Our target is 7,8-dihydroneopterin aldolase from cyanobacteria, an enzyme of folate biosynthesis.

Here is its sequence: MDSIQLTGIRYYGYTGYLPEERVLGQWFEVDLTIWLDLATAGQSDAIEDTFDYRGAIAAIKQLITTSKFSLIERLASAIAESVLEFPQVKQVQVRLTKVAPPIPDFTGKISIEIVRTQI

And here is our starting minibinder, 74 residues long: GSVEEEFTEEELEDFNALSPEIQEAFRRLMARYTLSSVGKLAKQAKEHREQQPKDSPEYKAARLQYNVSARRLQ

Structure prediction before any mutation:
């Protein structure tokens, strides 16, 4: 099945359990893989036949910048739900990363990865 | 002690102008970071600061976070 990948989507957000996350915020990175049929757009060369990935990026921006969920699992689920509102989307994979999580003595990243299917 | 003891006079003025909620979150953040993790905090703060209006509370908070984190690395 054909796919579109949107990678390196970075916005500053306030989802988190800790007060410093909720008040001071942090950078989040989103990577999407979206499975859908691309054959029609590939034949027509018409913009209206392709997936509105600009709309998807705008929705992710809105969710990251305005939401104050406690868990990144909830934010990732909300992102997946938003992408699945596009009826041509068959499946979406969301990778959501805390780029610099406020964990003492930890210099890594924390990522979750979920897959959701339209049906 | 407190993170305020690390501020310059100008930084203390900026800190005191922030809301109590931001002040407390800042204290909690800086109390928990060690040398091994403070470099990422400094980088995060620098990137966020560059996207904020220079006279905004967000800019001032991010600048304080950067300044304190960078000094701890020295």
């Amino acid at each position: 099945m054909d796919s579109i990948q949107l990678t390196g989507i970075r916005y500053y957000g306030y989802t988190g359990y800790l007060p410093e996350e909720r008040v001071l915020g942090q950078w989040f990175e989103v990577d999407l893989t979206i499975w859908l049929d691309l054959a029609t757009a590939g034949q027509s060369d018409a913009i209206e036949d392709t997936f509105d990935y600009r709309g998807a990026i705008a929705a992710i921006k809105q969710l990251i910048t305005t939401s104050k969920f406690s868990l990144i699992e909830r934010l990732a689920s909300a992102i997946a739900e938003s992408v699945l509102e596009f009826p041509q989307v068959k499946q979406v994979q969301v990778r959501l990363t805390k780029v610099a999580p406020p964990i003492p003595d930890f210099t890594g990243k924390i990522s979750i990865e979920i897959v959701r299917t339209q049906i | 002690g407190s993170v305020e003891e690390e501020f310059t006079e100008e930084e203390l003025e900026d800190f005191n102008a922030l809301s109590p909620e931001i002040q407390e979150a800042f204290r909690r953040l800086m109390a928990r970071y060690t040398l091994s993790s403070v470099g990422k905090l400094a980088k995060q703060a620098k990137e966020h600061r560059e996207q904020q209006p220079k006279d905004s509370p967000e800019y001032k908070a991010a600048r304080l976070q950067y300044n304190v984190s960078a000094r701890r690395l020295q």

The site on the target has three parts: a helix carrying Pro19, Glu20, Val23 and Leu24; strands presenting Arg10, Tyr12 and Trp27; and a proline-rich loop from Val99 to Lys109. The binder meets them with its second helix, its third helix and the loop between. We make each variant from the current lead, the best design so far. All structures and binding effects here are computed, not measured, and may be mistaken.

## Variant 1

We begin with p.Glu21Arg and p.Leu29Phe, in the binder's second helix. Glu21 rests on target Val23, and Leu29 on target Glu20 and Leu24. By the model's reckoning, this variant binds more weakly than the start. It has no reliable placement on the target, so we can't read new contacts or blame either mutation alone.

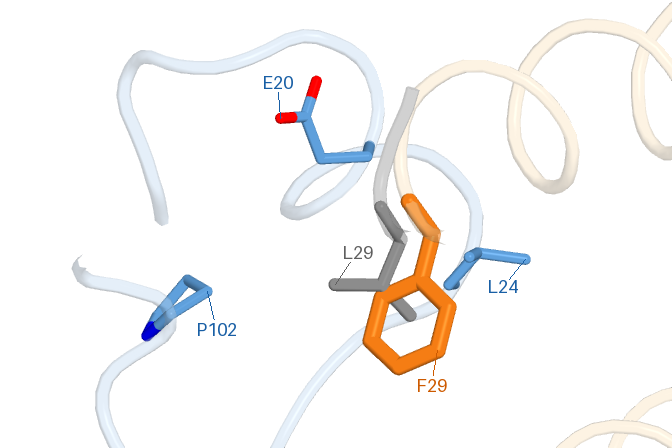
Here is p.Leu29Phe beside target Glu20, Leu24 and Pro102, with the old side chain gray, the new one orange and the target's residues blue. Dashes in these pictures mark polar contacts in a single prediction; the description keeps to bonds found in a majority of the models.

## Variant 2

Next, p.Ile22Leu changes a binder residue that also lies against target Val23. Predicted binding is reduced, tentatively. Again the model can't settle on an arrangement. These side chains are isomers, so perhaps the branching matters.

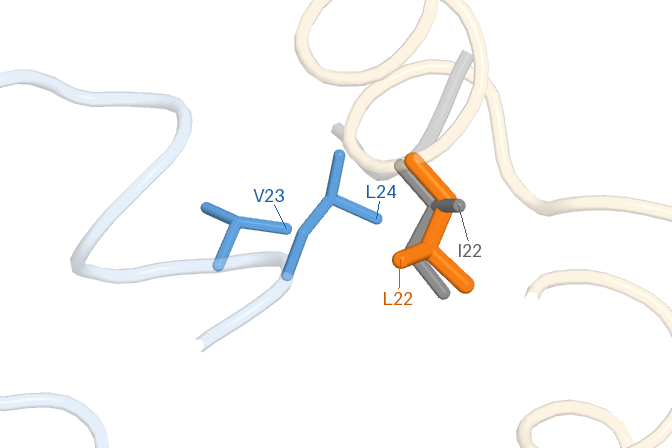
This is p.Ile22Leu near target Val23 and Leu24.

## Variant 3

Over in the third helix, p.His48Tyr replaces a histidine that leans on target Tyr12. Here's my read of the prediction: probably no real difference in affinity. Tyrosine keeps that contact and adds a hydrogen bond to target Tyr14, which may merely replace a bond to water. We stay with the starting design.

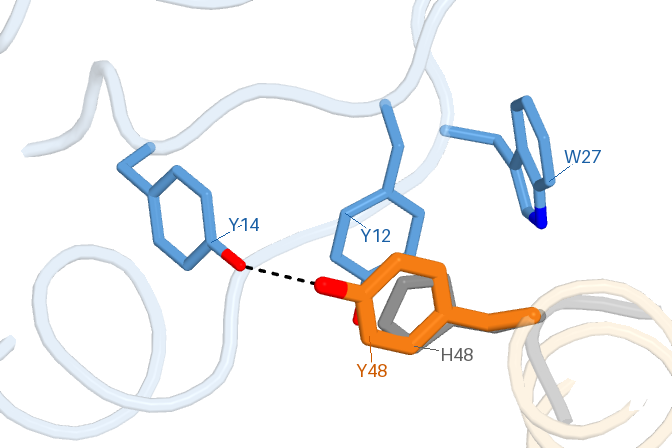
Target Tyr12, Tyr14 and Trp27 appear with p.His48Tyr.

## Variant 4

Now take p.Lys40Thr. This third-helix lysine hydrogen-bonds to the target backbone at Val99, Thr107 and Gly108, and touches target Ala100 and Thr107. The model rates the variant as good a binder as the current lead. Threonine retains only the Ala100 contact, and binder Gln44 loses its bond to the backbone of target Trp27. The contacts don't explain why that costs so little.

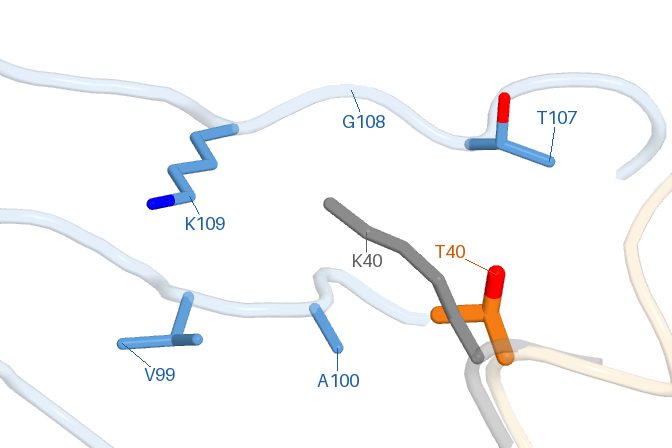
We see p.Lys40Thr by target Val99, Ala100, Thr107 and Gly108.

## Variant 5

This one pairs p.Arg32Phe with p.His48Met. Binder Arg32, ending the second helix, forms a salt bridge with target Glu20, bonds to the backbone of target Pro102 and touches target Pro104. Binder His48 meets target Tyr12. Computed binding is tentatively lower, with no dependable bound structure. Phenylalanine can't make arginine's polar bonds, a plausible cause, though the methionine may contribute.

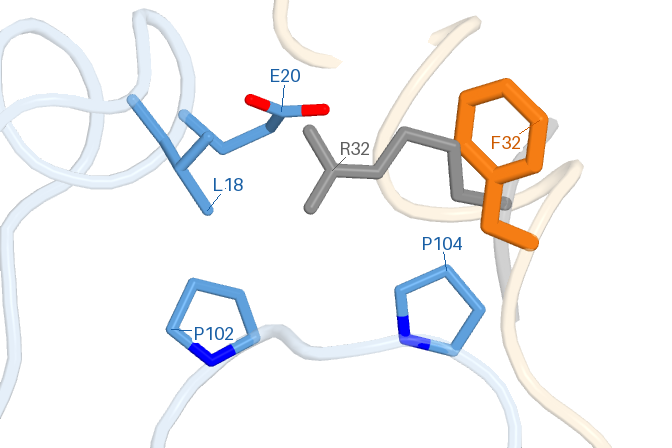
The view shows p.Arg32Phe with target Leu18, Glu20, Pro102 and Pro104.

## Variant 6

One helical turn back, p.Arg28Leu replaces an arginine that touches target Pro19 and also forms a salt bridge with target Glu20. I read the prediction as probably no real change in affinity. Leucine keeps the Pro19 contact without the salt bridge, suggesting that this particular charge pair is dispensable.

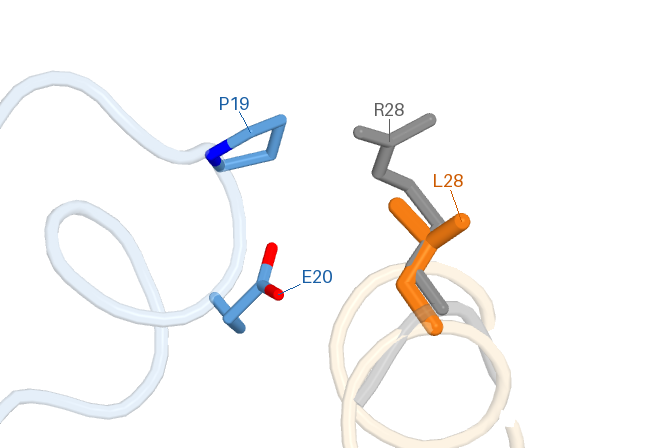
Here p.Arg28Leu appears beside target Pro19 and Glu20.

## Variant 7

Now p.Arg28Lys comes with p.Gln51Glu. Binder Arg28 contacts target Pro19 and Glu20, while Gln51, in the binder's third helix, lies on target Trp27. By the model's reckoning, this is a far stronger binder, and it becomes the current lead.

Binder Lys28 rests on target Glu20 without a salt bridge, and binder Glu51 stays on Trp27. Nearby, binder Ala25 gains contact with target Glu20, and binder Arg32 with target Leu18 and Pro102, while binder Tyr33 loses its bond to the backbone of target Pro101. The second helix may sit more snugly, but we can't credit either mutation separately.

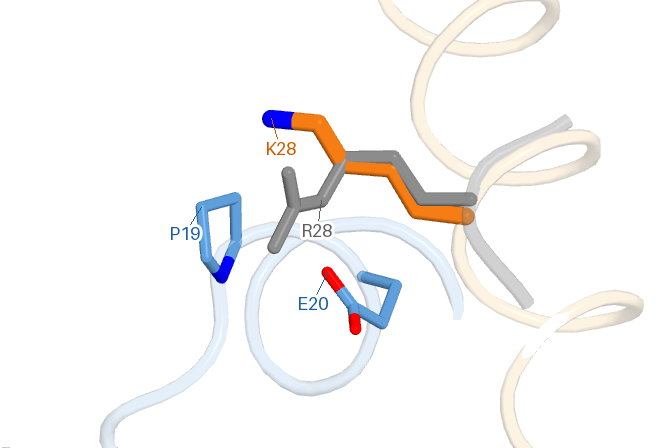
This is p.Arg28Lys with target Pro19 and Glu20.

## Variant 8

In the binder's loop, p.Ser37Asn replaces a serine that only grazes the target stretch from Ile103 to Thr107. Predicted binding is improved, tentatively, and we carry the mutation forward in the current lead.

Asparagine hydrogen-bonds to the target backbone at Ile103 and Phe106 and nestles against target Phe106 and Thr107, although binder Lys40 stops packing against Thr107. The likely reason is reach: asparagine is longer than serine, and its amide can both donate and accept hydrogen bonds, which suits exposed backbone.

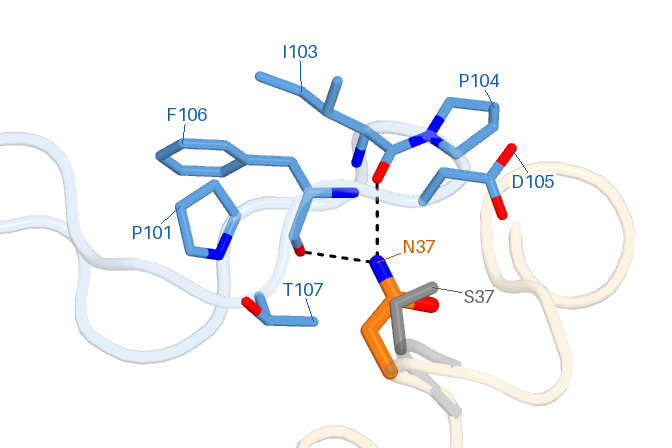
We see p.Ser37Asn alongside target Pro101 and Ile103 through Thr107.

## Variant 9

Here p.His48Tyr returns, with p.Glu51Asp. Both old residues touch target Trp27, and the histidine also touches target Tyr12. My read is probably no real difference in predicted affinity, so the current lead stands. Tyrosine keeps both contacts and bonds to target Tyr14, while the shorter aspartate hardly reaches Trp27. Close packing from binder position 51 may matter little.

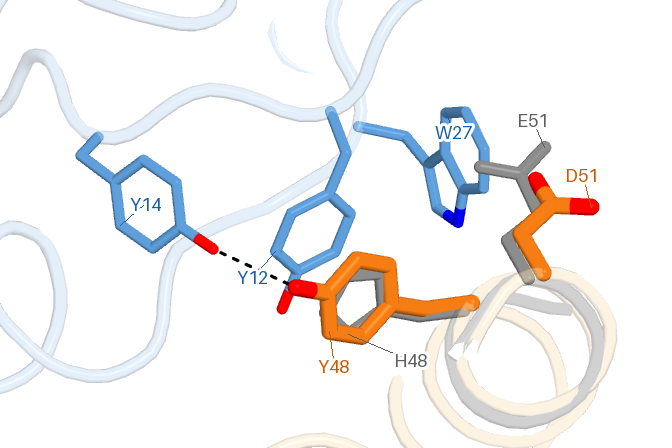
Target Tyr12, Tyr14 and Trp27 are drawn with p.His48Tyr and p.Glu51Asp.

## Variant 10

Back in the second helix, we have p.Phe26Arg and p.Leu29Ile. Binder Phe26 just brushes target Leu24, and binder Leu29 sits on target Glu20 and Leu24. The model makes this a far weaker binder than the current lead.

The binder shifts position. Its arginine meets target Leu24, its isoleucine spreads across the target helix, and new hydrogen bonds reach the target loop. But binder Glu21 loses target Val23, and binder Ala25 loses target Glu20 and Leu24. Either mutation may unseat the second helix, and the new contacts apparently don't compensate.

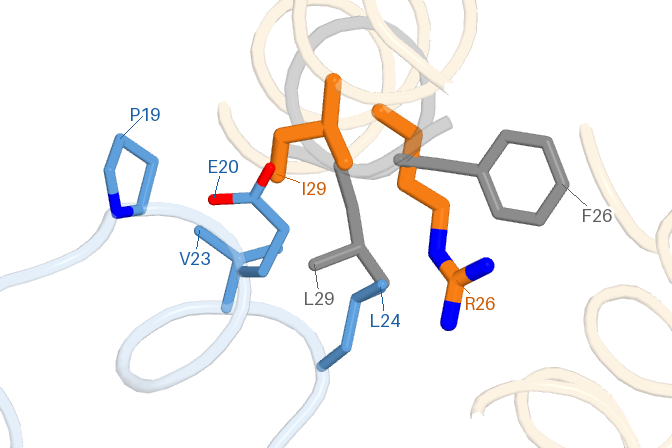
With the old binder laid onto the new pose, p.Leu29Ile and p.Phe26Arg appear by target Pro19, Glu20, Val23 and Leu24.

## Variant 11

Consider p.Arg32Ile with p.Thr34Tyr. Binder Arg32 bonds to target Glu20 and the Pro102 backbone, and touches target Leu18. Thr34, in the binder's loop, lies against target Pro104 and bonds to both side chain and backbone of target Asp105. Computed binding is, tentatively, much reduced.

Isoleucine still touches Glu20 and the target loop but makes no polar bonds, and tyrosine finds no lasting contact. Binder Asn37 also loses hold of target Phe106. The lost polar network probably explains the drop, though we can't apportion it.

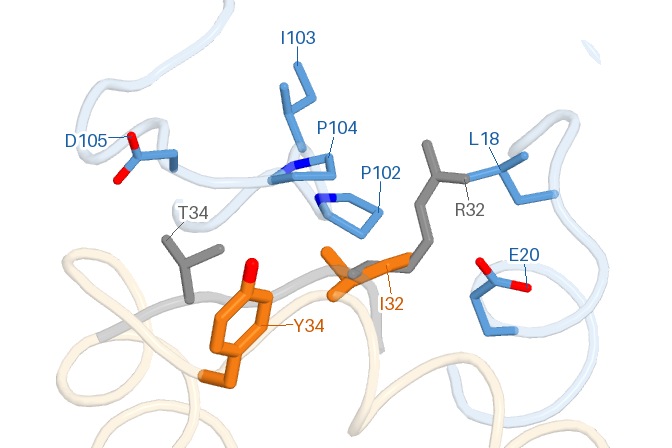
Here are p.Arg32Ile and p.Thr34Tyr with target Leu18, Glu20 and Pro102 through Asp105.

## Variant 12

Next is p.Leu29Pro, at the leucine lying on target Glu20 and Leu24. I take the prediction as probably a large loss in affinity. No trustworthy complex emerges. Proline lacks the backbone hydrogen a helix needs, so it likely distorts the binder's second helix.

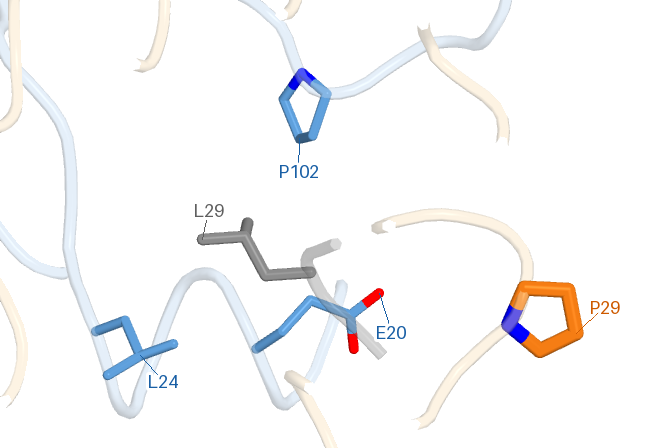
The p.Leu29Pro variant is laid onto the earlier design's pose, near target Glu20, Leu24 and Pro102.

## Variant 13

With p.His48Val, we revisit the histidine against target Tyr12 and Trp27. By the model's reckoning, this variant is weaker than the current lead. Valine touches both residues, and binder Gln44 even gains contact with Tyr12, so the contacts don't explain it. Since tyrosine is tolerated here, a flat ring may suit these aromatic neighbors better.

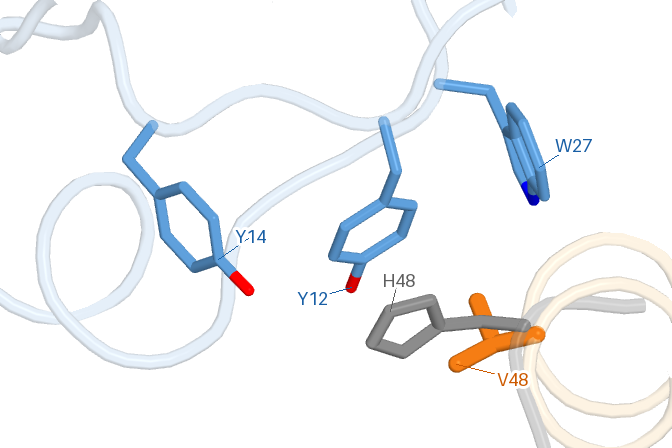
This is p.His48Val beside target Tyr12, Tyr14 and Trp27.

## Variant 14

Now p.Arg32Phe joins p.Asn37Arg. Binder Arg32 links target Glu20 and Pro102, and binder Asn37 bonds to the target backbone at Ile103 and Phe106. Predicted binding is, tentatively, sharply reduced. The model can't place the binder with confidence, perhaps because both attachments to the target loop are disturbed at once.

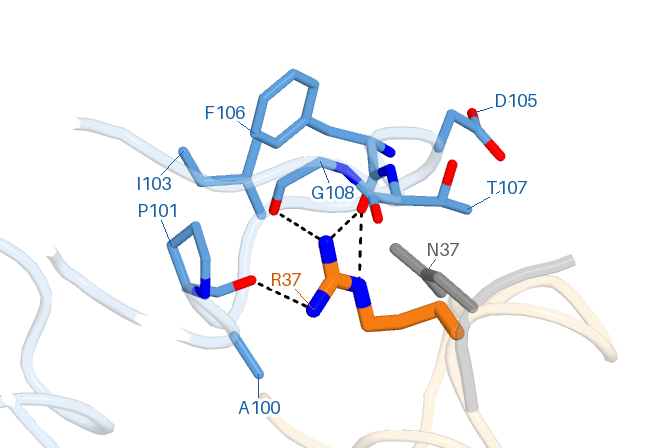
We see p.Asn37Arg near target Ile103, Asp105, Phe106 and Thr107.

## Variant 15

We try p.His48Tyr alone again, now in the current lead, where the histidine touches target Tyr12 and Trp27. My read: modelled affinity probably doesn't move. Both contacts persist and the bond to target Tyr14 reappears, so either ring seems to serve. We keep histidine.

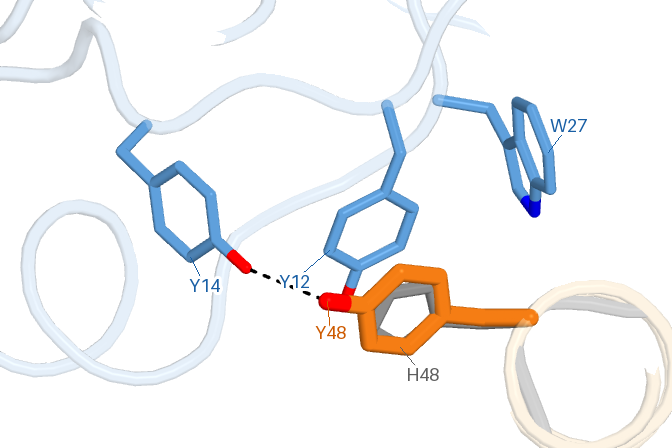
Here p.His48Tyr is shown with target Tyr12, Tyr14 and Trp27.

## Variant 16

In the binder's loop, p.Tyr33Ile replaces a residue that lies against target Pro101 and Pro102 and bonds to the backbone of target Ala100. The model judges this a weaker binder than the current lead.

Isoleucine makes no consistent target contact. Binder Leu41 picks up target Ala100 and Pro102, but binder Ala25 loses target Glu20, and binder Asn37 loses target Phe106. Aromatic rings stack well on prolines, which is probably what isoleucine can't reproduce.

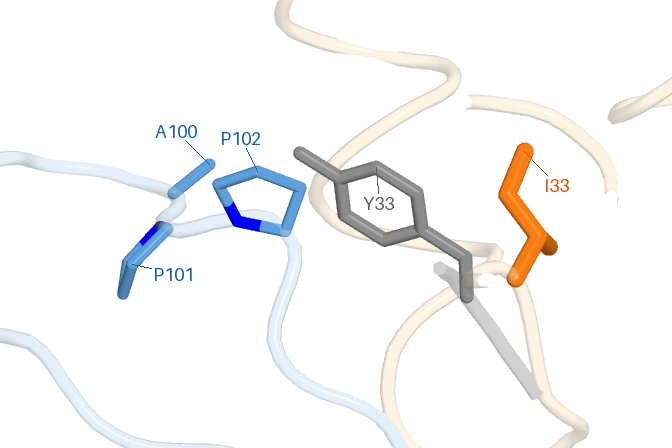
Target Ala100, Pro101 and Pro102 appear with p.Tyr33Ile.

## Variant 17

What about p.Leu29Lys, at the leucine contacting target Glu20 and Leu24? Predicted binding is unchanged, tentatively, and leucine stays. Lysine preserves both contacts and bonds to the backbone of target Gly25. Its long hydrocarbon stem presumably stands in for leucine.

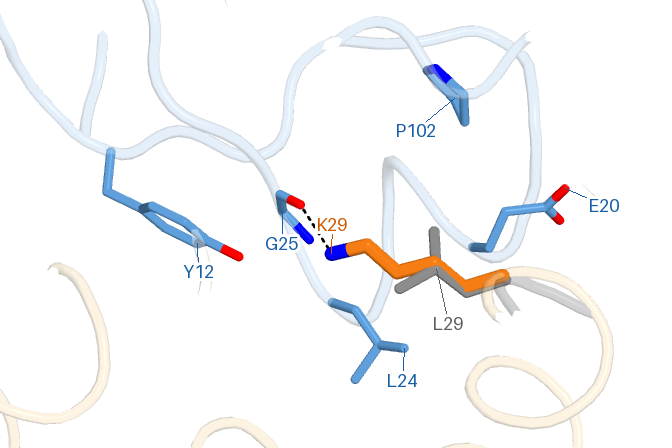
This view shows p.Leu29Lys with target Glu20, Leu24 and Gly25.

## Variant 18

Here we combine p.Glu21Val and p.Asn37Trp. Binder Glu21 touches target Val23, and binder Asn37 bonds to the target loop's backbone. My reading of the prediction is probably a large loss in affinity. There is no convincing bound arrangement to inspect. Tryptophan may be too bulky for asparagine's place, but the valine could also matter.

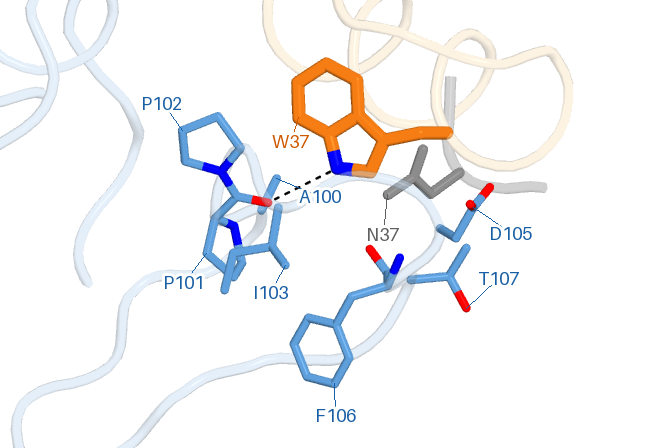
Here is p.Asn37Trp by target Ile103, Asp105, Phe106 and Thr107.

## Variant 19

Now come p.Asn16Glu, in the binder's first helix, and p.Leu35Asp, in its loop. Neither old residue keeps contact with the target. By the model's reckoning, the variant binds about as well as the current lead, which we retain. The new residues don't engage the target either, which likely explains the result.

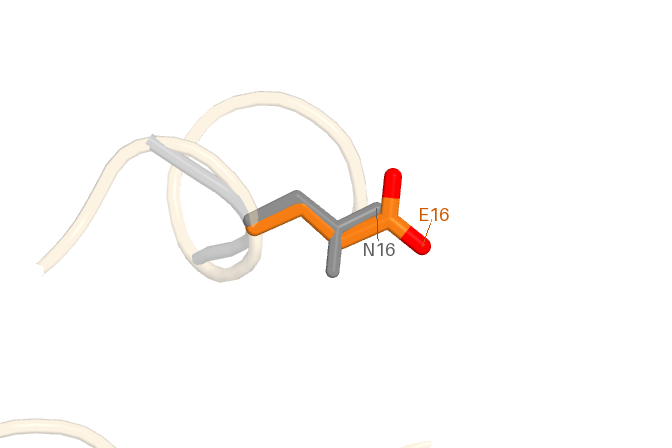
This is p.Asn16Glu, with no target residue close enough to draw.

## What this target wants

Our best design is variant 8, carrying p.Arg28Lys, p.Ser37Asn and p.Gln51Glu. It is predicted to bind far better than the start, with a confidently modelled interface.

Here is its sequence: GSVEEEFTEEELEDFNALSPEIQEAFRKLMARYTLSNVGKLAKQAKEHREEQPKDSPEYKAARLQYNVSARRLQ

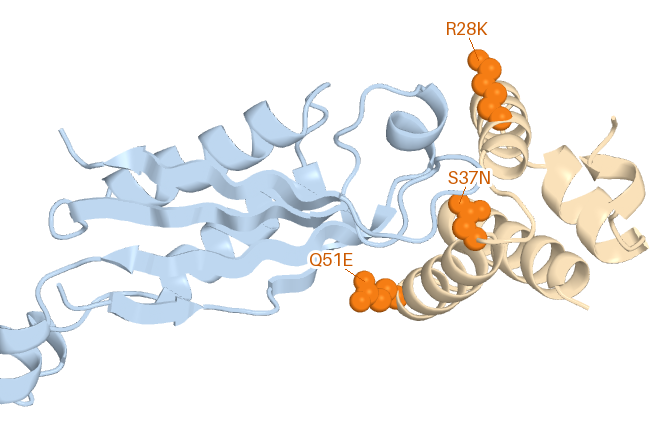
The whole final complex shows the target in pale blue and the binder in pale orange, with p.Arg28Lys, p.Ser37Asn and p.Gln51Glu as orange spheres.

Along the target's proline-rich loop, the predictions favor well-placed hydrogen bonds and a ring against the prolines. On the binder, that means asparagine at 37 and tyrosine at 33, each supported by a single mutation. They also favor keeping binder Arg32, which spans target Glu20 and Pro102, and binder Thr34, against target Asp105, though these change only in paired mutations.

Against the target helix, they favor an unbroken binder helix that retains Glu21, Ile22 and the small Ala25, with leucine or lysine at 29. Against target Tyr12 and Trp27, they favor a ring at binder position 48. Binder Gln44 and Glu47 also meet the target strands, but remain untested. Binder Lys28 and Glu51 are favored as a pair.

The predictions discourage binder proline at 29, leucine at 22, and branched aliphatic replacements for the rings at 33 and 48, as well as, less certainly, large side chains at 37. And an added hydrogen bond needn't raise predicted affinity: those from binder Asn37 accompany a gain, while those from binder Tyr48 and Lys29 leave it about where it was.